Designing a minibinder for a bacterial LysM domain-containing protein

The target is a LysM domain-containing protein from Bacteria, possibly a single domain of it: MSFKEKYNSLLTFAKDLGMRNTNVEEKTDALYIKGEVNTPYEKNIFWDKLKEIGGEAASDIKADISVLDNSIYHIHTVVKGETLSKIAKKYYDDANKYQIIFKANTDKLKNPDLIQIGQQLIIPKL

The starting design is a minibinder of 63 residues: DEFERELERLRREFEKLPSRLYEYEFDSAMFLYYENRDNPRYIRRLIRRLRRYLREIERRLRQ

Modelled complex:
């Protein structure tokens, strides 16, 4: 199995993440991939998928994924059943950090309990 | 070799960070290491940049 065949699902996943300007080169030692995603969150979940396929060492793939907007972590669209605490748990692994998200979105949010389905919330870097 | 020891120390320090936001920052930087293995001046600068970046992350996470 070639490196491209082994990582084919990663390349498909990259398209689903909205990766742009993608360059893929199979070399004798590894698959080399470059591309650009919108925020650090997409870069991180790309790396999650990469490690799922390649293992912790992932020595047969080298990735250089640039980020268009590195001033924030992500822009999250609220879905049914979410609270700011659940969103903070998702991105920070700490539900108690919901106030960081609230403070970054006071233009949209008067109260941390009043998020609405479809709202786009800035998730700051810690 | 000396660069490999310094990079392994940096890897371990990045792994200790108490946040998943920065989990793959060391892995990302290793692309530049592999592309520039024949350029010791570049690798030395890369290691210095990674140390500064790690300290900045640690400061942010303490707040």
């Amino acid at each position: 199995m070639s490196f491209k065949e082994k990582y084919n699902s990663l390349l498909t996943f990259a398209k689903d993440l909205g990766m742009r300007n993608t360059n893929v080169e199979e070399k004798t030692d590894a698959l080399y991939i470059k591309g650009e995603v919108n925020t650090p969150y997409e870069k991180n979940i790309f790396w999650d998928k990469l490690k799922e396929i390649g293992g912790e060492a992932a020595s047969d793939i080298k990735a250089d994924i640039s980020v268009l907007d590195n001033s924030i972590y992500h822009i999250h669209t609220v879905v049914k059943g979410e609270t700011l605490s659940k969103i903070a748990k998702k991105y920070y692994d700490d539900a108690n950090k919901y106030q960081i998200i609230f403070k970054a979105n006071t233009d949209k949010l008067k109260n941390p309990d009043l998020i609405q389905i479809g709202q786009q919330l800035i998730i700051p870097k810690l | 070799d000396e660069f490999e020891r310094e990079l392994e120390r940096l890897r371990r320090e990045f792994e200790k960070l108490p946040s998943r936001l920065y989990e793959y920052e060391f892995d990302s930087a290793m692309f530049l290491y592999y592309e520039n293995r024949d350029n010791p001046r570049y690798i030395r600068r890369l290691i210095r940049r990674l140390r500064r970046y790690l300290r900045e992350i640690e400061r942010r996470l303490r707040q």

Every structure and binding outcome here is a computer prediction, not a measurement.

Q: Tyr24, in the binder's second helix, rests against the target's Asn44, Trp47, Asp48 and Lys51 and hydrogen-bonds to Asp48. How does Y24M compare with the starting design, our first baseline?

A: The variant scores far below it, and no reliable bound arrangement emerges. Methionine is hydrophobic but has neither a flat ring nor a hydroxyl, so it probably cannot match tyrosine's fit against this target helix.

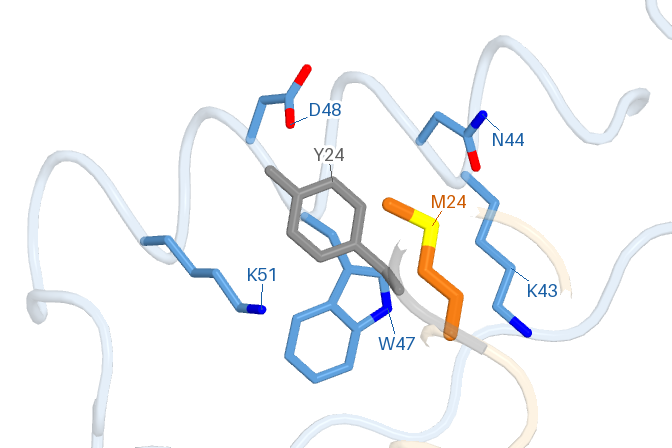
Y24M beside target Asn44, Trp47, Asp48 and Lys51, with the old side chain in gray, the new one in orange and target residues in blue. The close-ups each come from a single predicted structure, whose polar contacts are dashed; the description keeps to bonds found in a majority of the models.

Q: Y24F keeps the ring that lies against the target's Trp47 and removes only the hydroxyl. What happens?

A: It scores far below the baseline, and its placement on the target is uncertain. The hydroxyl appears to matter, most likely through its hydrogen bond to the target's Asp48.

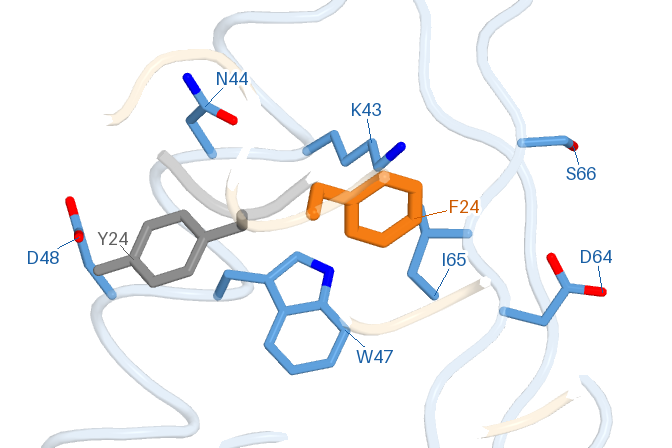
Y24F, overlaid on the earlier design's pose, with target Asn44, Trp47 and Asp48.

Q: Farther along the second helix, binder Tyr34 leans on the target's Lys62. How does Y34E fare, offering that lysine a negative charge?

A: The result falls far below the baseline, with no dependable docking. A broad ring against the lysine's hydrocarbon stem may be worth more than an exposed charge pair.

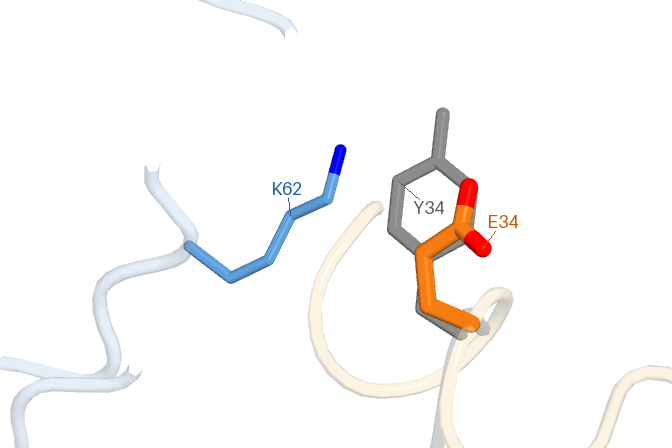
Y34E next to target Lys62.

Q: Binder Phe31, also in the second helix, covers the target's strand residues Tyr32, Lys34, Lys62, Ala63 and Asp64. What does adding a hydroxyl with F31Y do?

A: This variant scores far below the baseline and has no well-defined binding position. The ring may fit too snugly to leave room for a hydroxyl, which would also be costly to bury without a partner.

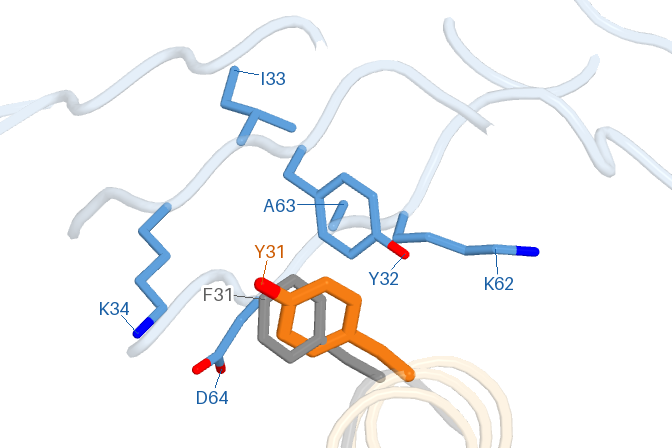
F31Y, overlaid on the earlier design's pose, among target Tyr32, Lys34, Lys62, Ala63 and Asp64.

Q: Glu35, in the binder's second helix, forms a salt bridge with the target's Lys34. What follows from E35Q, which keeps the shape and removes the charge?

A: It lands far below the baseline, and the predicted complex is unreliable. Glutamine cannot form a salt bridge, so the charge probably helps position the starting design.

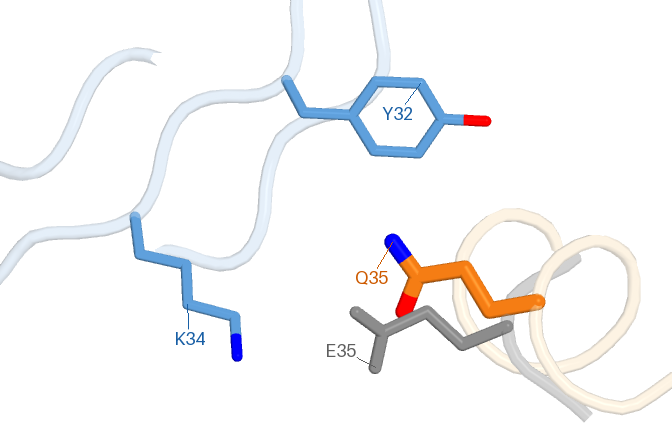
E35Q, overlaid on the earlier design's pose, near target Tyr32 and Lys34.

Q: Binder Ser28, midway along the second helix, hydrogen-bonds to the target's Lys43 and Trp47. How does the somewhat larger amide of S28N do?

A: It scores above the baseline. Asn28 gives up the bond to Lys43 but keeps the one to Trp47, nestles against the target's Trp47 and Asp64, and hydrogen-bonds to the backbone of Ile65. Its amide can both donate and accept hydrogen bonds, and it seems just long enough to link the target's helix and strand. S28N is carried forward in the new baseline.

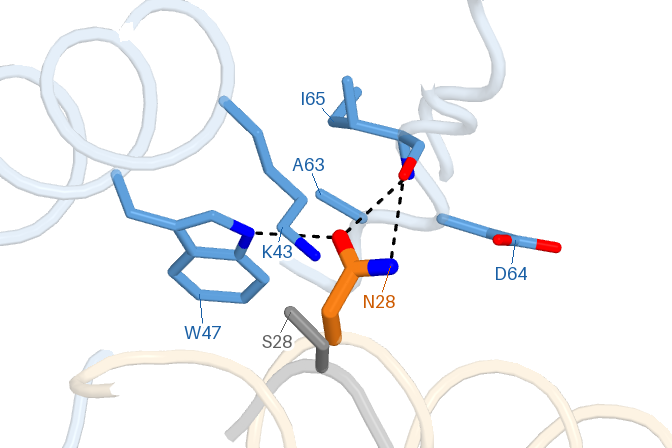
S28N among target Lys43, Trp47, Asp64 and Ile65.

Q: Binder Tyr24 still lies along the target's Asn44, Trp47, Asp48 and Lys51. Arginine could in principle pair with Asp48 and stack on Trp47, so how does Y24R fare?

A: The variant scores far below the baseline, without a trustworthy binding geometry. A long, flexible side chain probably cannot reproduce the way tyrosine's rigid ring holds a hydrogen-bonding group in place.

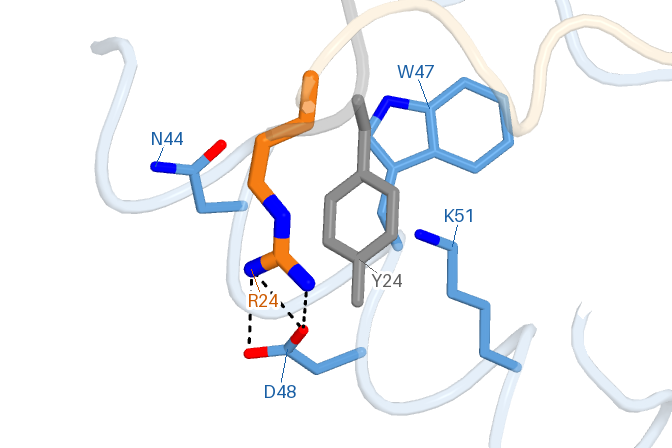
Y24R beside target Asn44, Trp47, Asp48 and Lys51.

Q: Y24Q swaps the same tyrosine, with its hydrogen bond to the target's Asp48, for a neutral amide. Where does it stand?

A: It stands far below the baseline, and no convincing complex is predicted. Taken with methionine, phenylalanine and arginine, this suggests that the site needs the ring and the hydroxyl together.

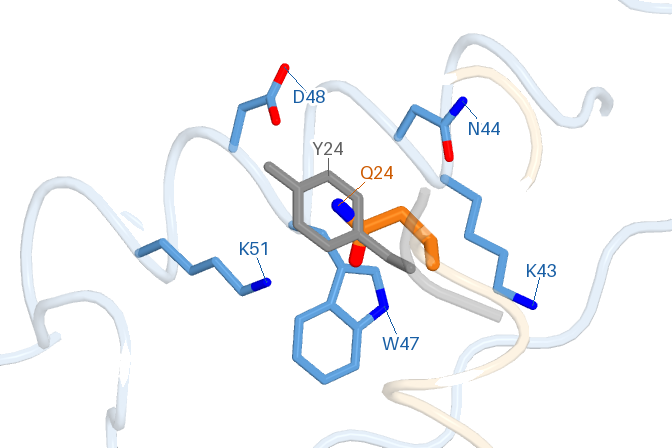
Y24Q beside target Asn44, Trp47, Asp48 and Lys51.

Q: Arg20, in the binder loop before the second helix, makes a backbone hydrogen bond to the target's Asn44 and a salt bridge with Asp48. What is the effect of R20E?

A: It scores far below the baseline, and where it docks is unclear. Losing arginine's pairing with Asp48 and bringing in another acid may contribute, although this replacement cannot show that charge is all that matters.

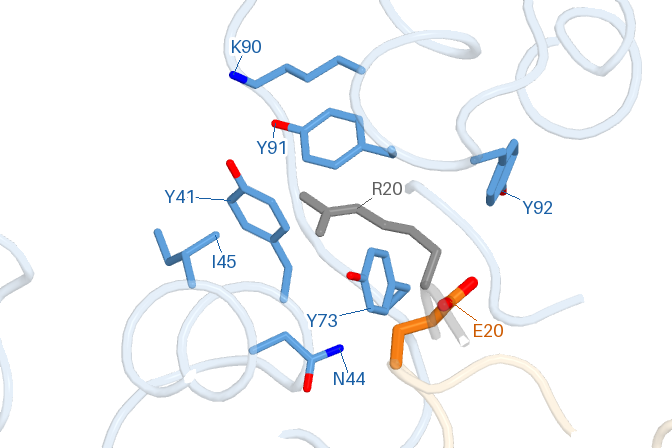
R20E, overlaid on the earlier design's pose, near target Tyr41, Asn44 and Tyr73.

Q: With Asn28 in place, binder Tyr34 touches the target's Tyr32 as well as Lys62. How does Y34E do in this setting?

A: It scores below the baseline, by a smaller margin than before. Glu34 still touches both residues but sits near the like charge of the target's Asp29. That repulsion and the missing ring plausibly account for the drop.

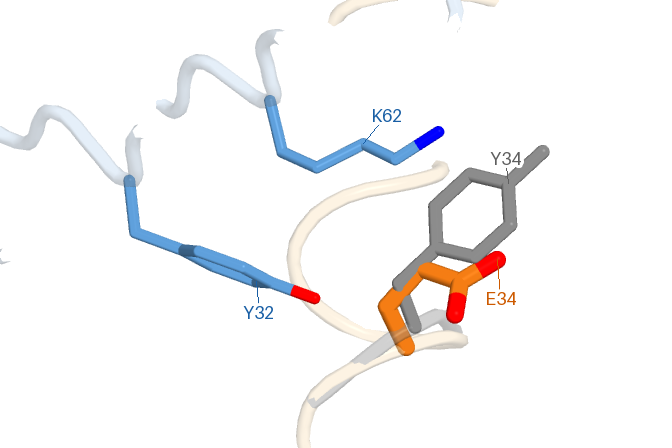
Y34E with target Tyr32 and Lys62.

Q: Binder Glu25, early in the second helix, forms a salt bridge with the target's Lys43. What happens when E25Q neutralizes it?

A: The variant comes in far below the baseline, with no reliable placement. Because the two side chains are so similar in size, the lost attraction to Lys43 is the likely cause.

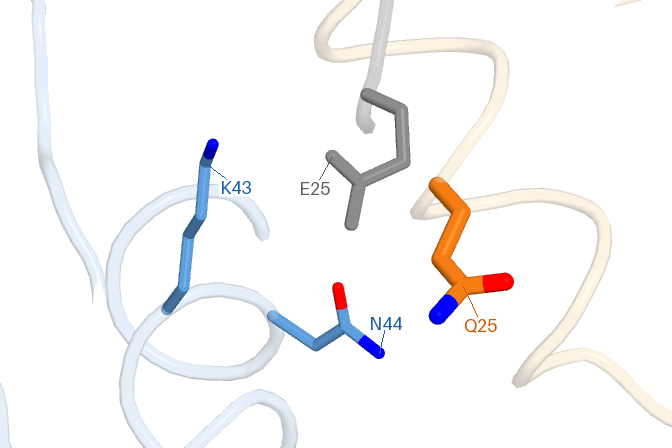
E25Q near target Lys43 and Asn44.

Q: Binder Asn28 touches the target's Trp47 and Asp64 and hydrogen-bonds to Trp47 and the Ile65 backbone. How does N28E fare, with Lys43 nearby?

A: It scores far below the baseline. Glu28 keeps those hydrogen bonds and adds a salt bridge with the target's Lys43, but its charge lies close to Asp64. Repulsion and the extra length probably outweigh the new pairing.

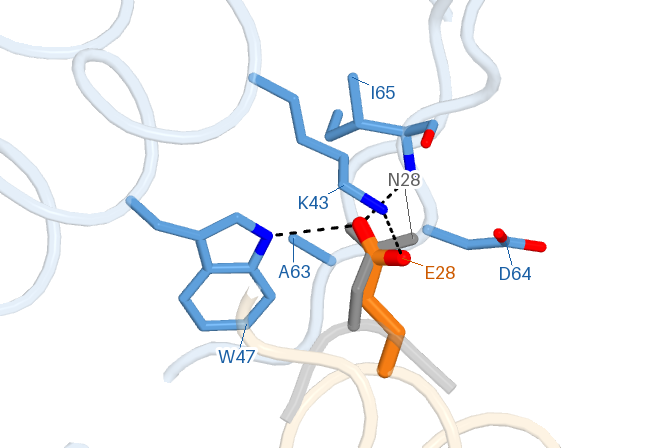
N28E among target Lys43, Trp47, Asp64 and Ile65.

Q: N28H puts a polar ring where the binder's amide links the target's Trp47 and Ile65. What is the result?

A: This one falls far below the baseline, and its bound position is unresolved. Histidine can make hydrogen bonds, but it may be too bulky and rigid to make them in this space.

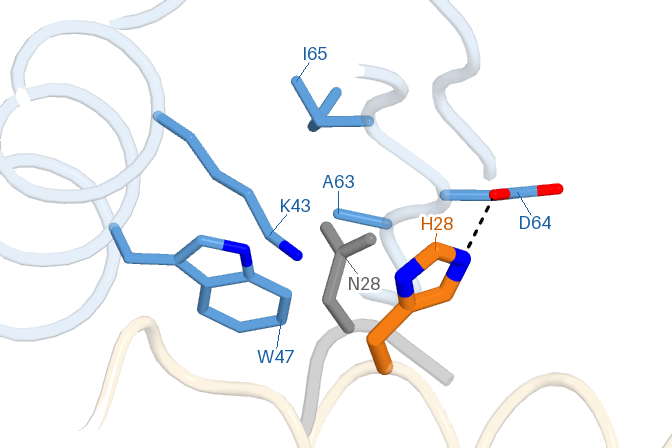
N28H among target Lys43, Trp47, Asp64 and Ile65.

Q: Leu21, in the binder loop, touches the target's Tyr73, Tyr92, Lys125 and Leu126, while its backbone hydrogen-bonds to Asn44. How does the polar replacement L21Q compare?

A: The variant scores above the baseline. Gln21 no longer touches Tyr92, but it keeps the other contacts and adds a hydrogen bond to the backbone of the target's Leu126. Its stem seems to supply enough packing while its amide satisfies an exposed backbone group. L21Q joins S28N in the baseline.

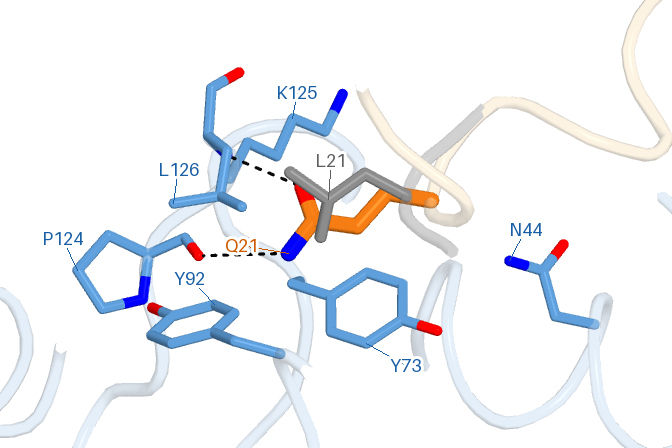
L21Q with target Asn44, Tyr73, Tyr92, Lys125 and Leu126.

Q: Arg60, in the binder's third helix, lies against the target's Lys125 and hydrogen-bonds to its backbone. What does R60E do by presenting the lysine with an opposite charge?

A: It scores far below the baseline. Glu60 makes no lasting contact with the target. Elsewhere, binder Gln21 loses its backbone bond to target Asn44 and binder Tyr24 no longer rests against Asp48, while binder Arg20 engages both of those target residues and Asn28 touches target Lys43. Arginine's reach and its ability to donate a hydrogen bond probably matter more here than opposite charges.

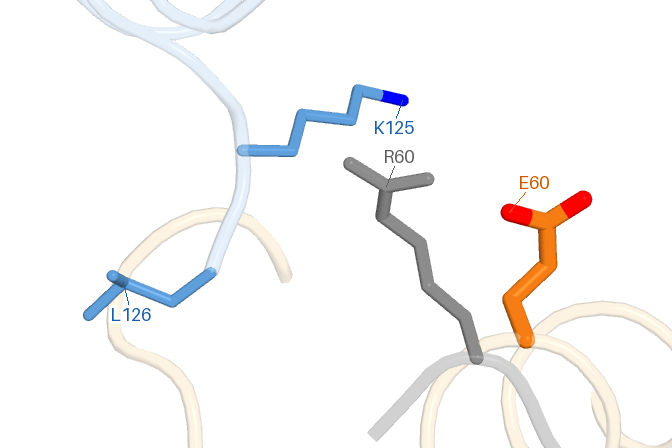
R60E near target Lys125 and Leu126.

Q: In the current baseline, binder Arg20 only grazes the target's Asn44. How does R20K fare, keeping the positive charge?

A: It lands far below the baseline, even though Lys20 makes a backbone hydrogen bond to Asn44. The contacts do not explain this. Since glutamate also scores far below, something particular to arginine may matter beyond its charge.

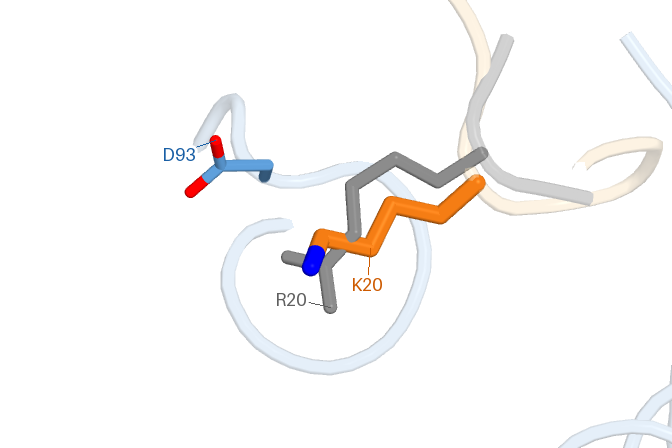
R20K with target Asp93.

Q: Binder Asn28 now nestles against the target's Ile65 as well as Trp47 and Asp64, with the same hydrogen bonds as before. What does N28E do alongside Gln21?

A: Again it scores far below the baseline. Glu28 pairs with the target's Lys43 and touches Trp47, but it sits near the negative Asp64 and loses the hydrogen bonds to Trp47 and Ile65. The binder also shifts: its Tyr24 leaves target Trp47 and Asp48 and touches Pro40, while its Arg20 engages Asn44 and Asp48. A poorly fitting acid at position 28 appears able to dislodge the tyrosine a helical turn away.

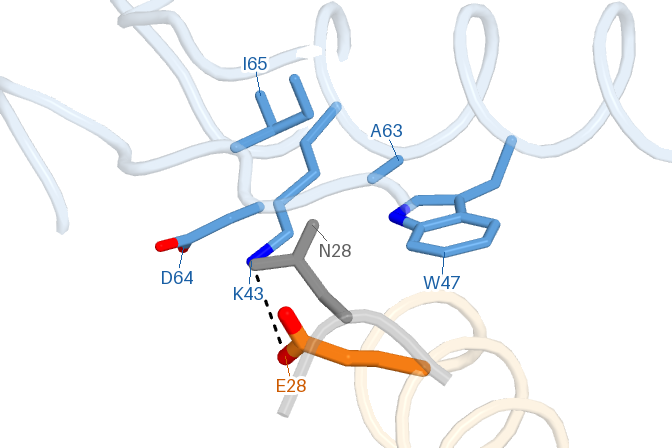
N28E with target Lys43, Trp47, Asp64 and Ile65.

Q: Leu32, in the binder's second helix, just brushes the target's Asp64. What comes of the larger ring in L32F?

A: The variant scores far below the baseline. Phe32 finds no stable target contact, and binder Tyr24 and Asn28 stop resting against the target's Asp48 and Asp64, respectively, although binder Arg20 gains bonds to Asn44 and Asp48. The added bulk may disturb how the helix sits while offering nothing in return.

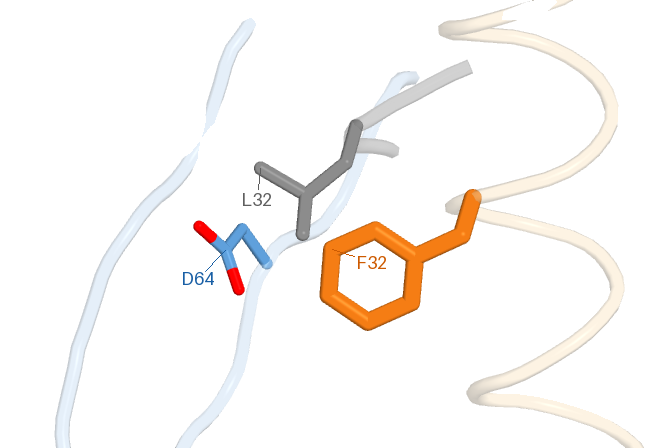
L32F near target Asp64.

Q: N28Y places a large aromatic side chain where binder Asn28 meets the target's Trp47, Asp64 and Ile65. How does it compare?

A: It scores far below the baseline, and no credible docked arrangement results. Together with glutamate and histidine, tyrosine suggests that this space has little room for anything larger than asparagine.

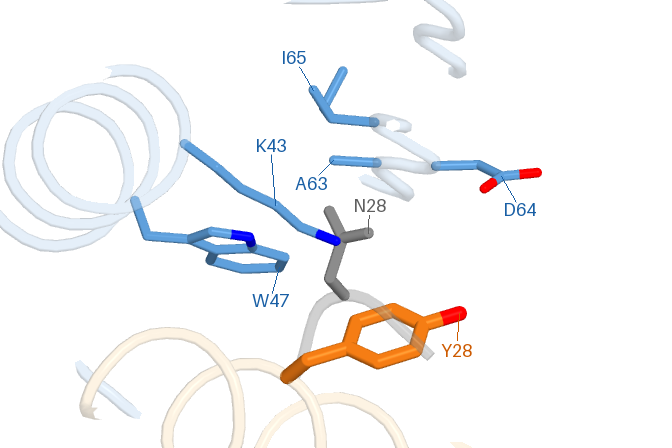
N28Y among target Lys43, Trp47, Asp64 and Ile65.

The best design overall carries S28N and L21Q. It scores far above the starting design, and its interface is predicted with confidence.

Its sequence is: DEFERELERLRREFEKLPSRQYEYEFDNAMFLYYENRDNPRYIRRLIRRLRRYLREIERRLRQ

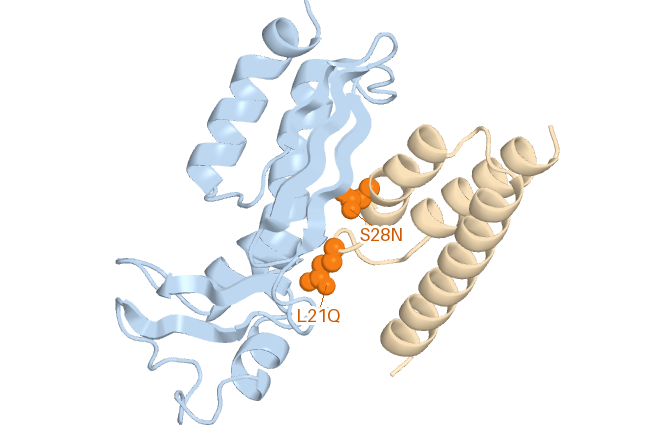
The whole final complex, with the target in pale blue, the binder in pale orange and the side chains changed by L21Q and S28N as orange spheres.

The predictions favor a binder whose second helix spans the target's Trp47 helix and the neighboring strands. Binder position 24 calls for tyrosine, with its ring against Trp47 and its hydroxyl available to Asp48. Position 28 suits a compact, neutral, polar residue, best of those tried an asparagine that links Trp47 to the Ile65 backbone. Position 31 favors phenylalanine over the target's strands, and position 34 favors tyrosine against Lys62.

Around this center, the predictions favor an acid at binder position 25 for the target's Lys43. Binder Asp27 similarly pairs with Lys51, though no variant tests it. At the end of the target chain, glutamine at binder position 21 and arginine at 60 hydrogen-bond to the backbones of Leu126 and Lys125, respectively. Binder Arg20 and Glu35 also seem worth keeping, although neither is a steady contact in the final model.

The predictions argue against extra bulk at binder positions 28, 31 and 32, and against neutralizing the acids at 25 and 35. They also disfavor adding an acid merely because a target lysine is close: glutamate at 28 or 34 meets a target aspartate as well, and at 60 it gives up a backbone hydrogen bond. What they reward is a modestly sized amide that keeps the packing and reaches the target's exposed backbone.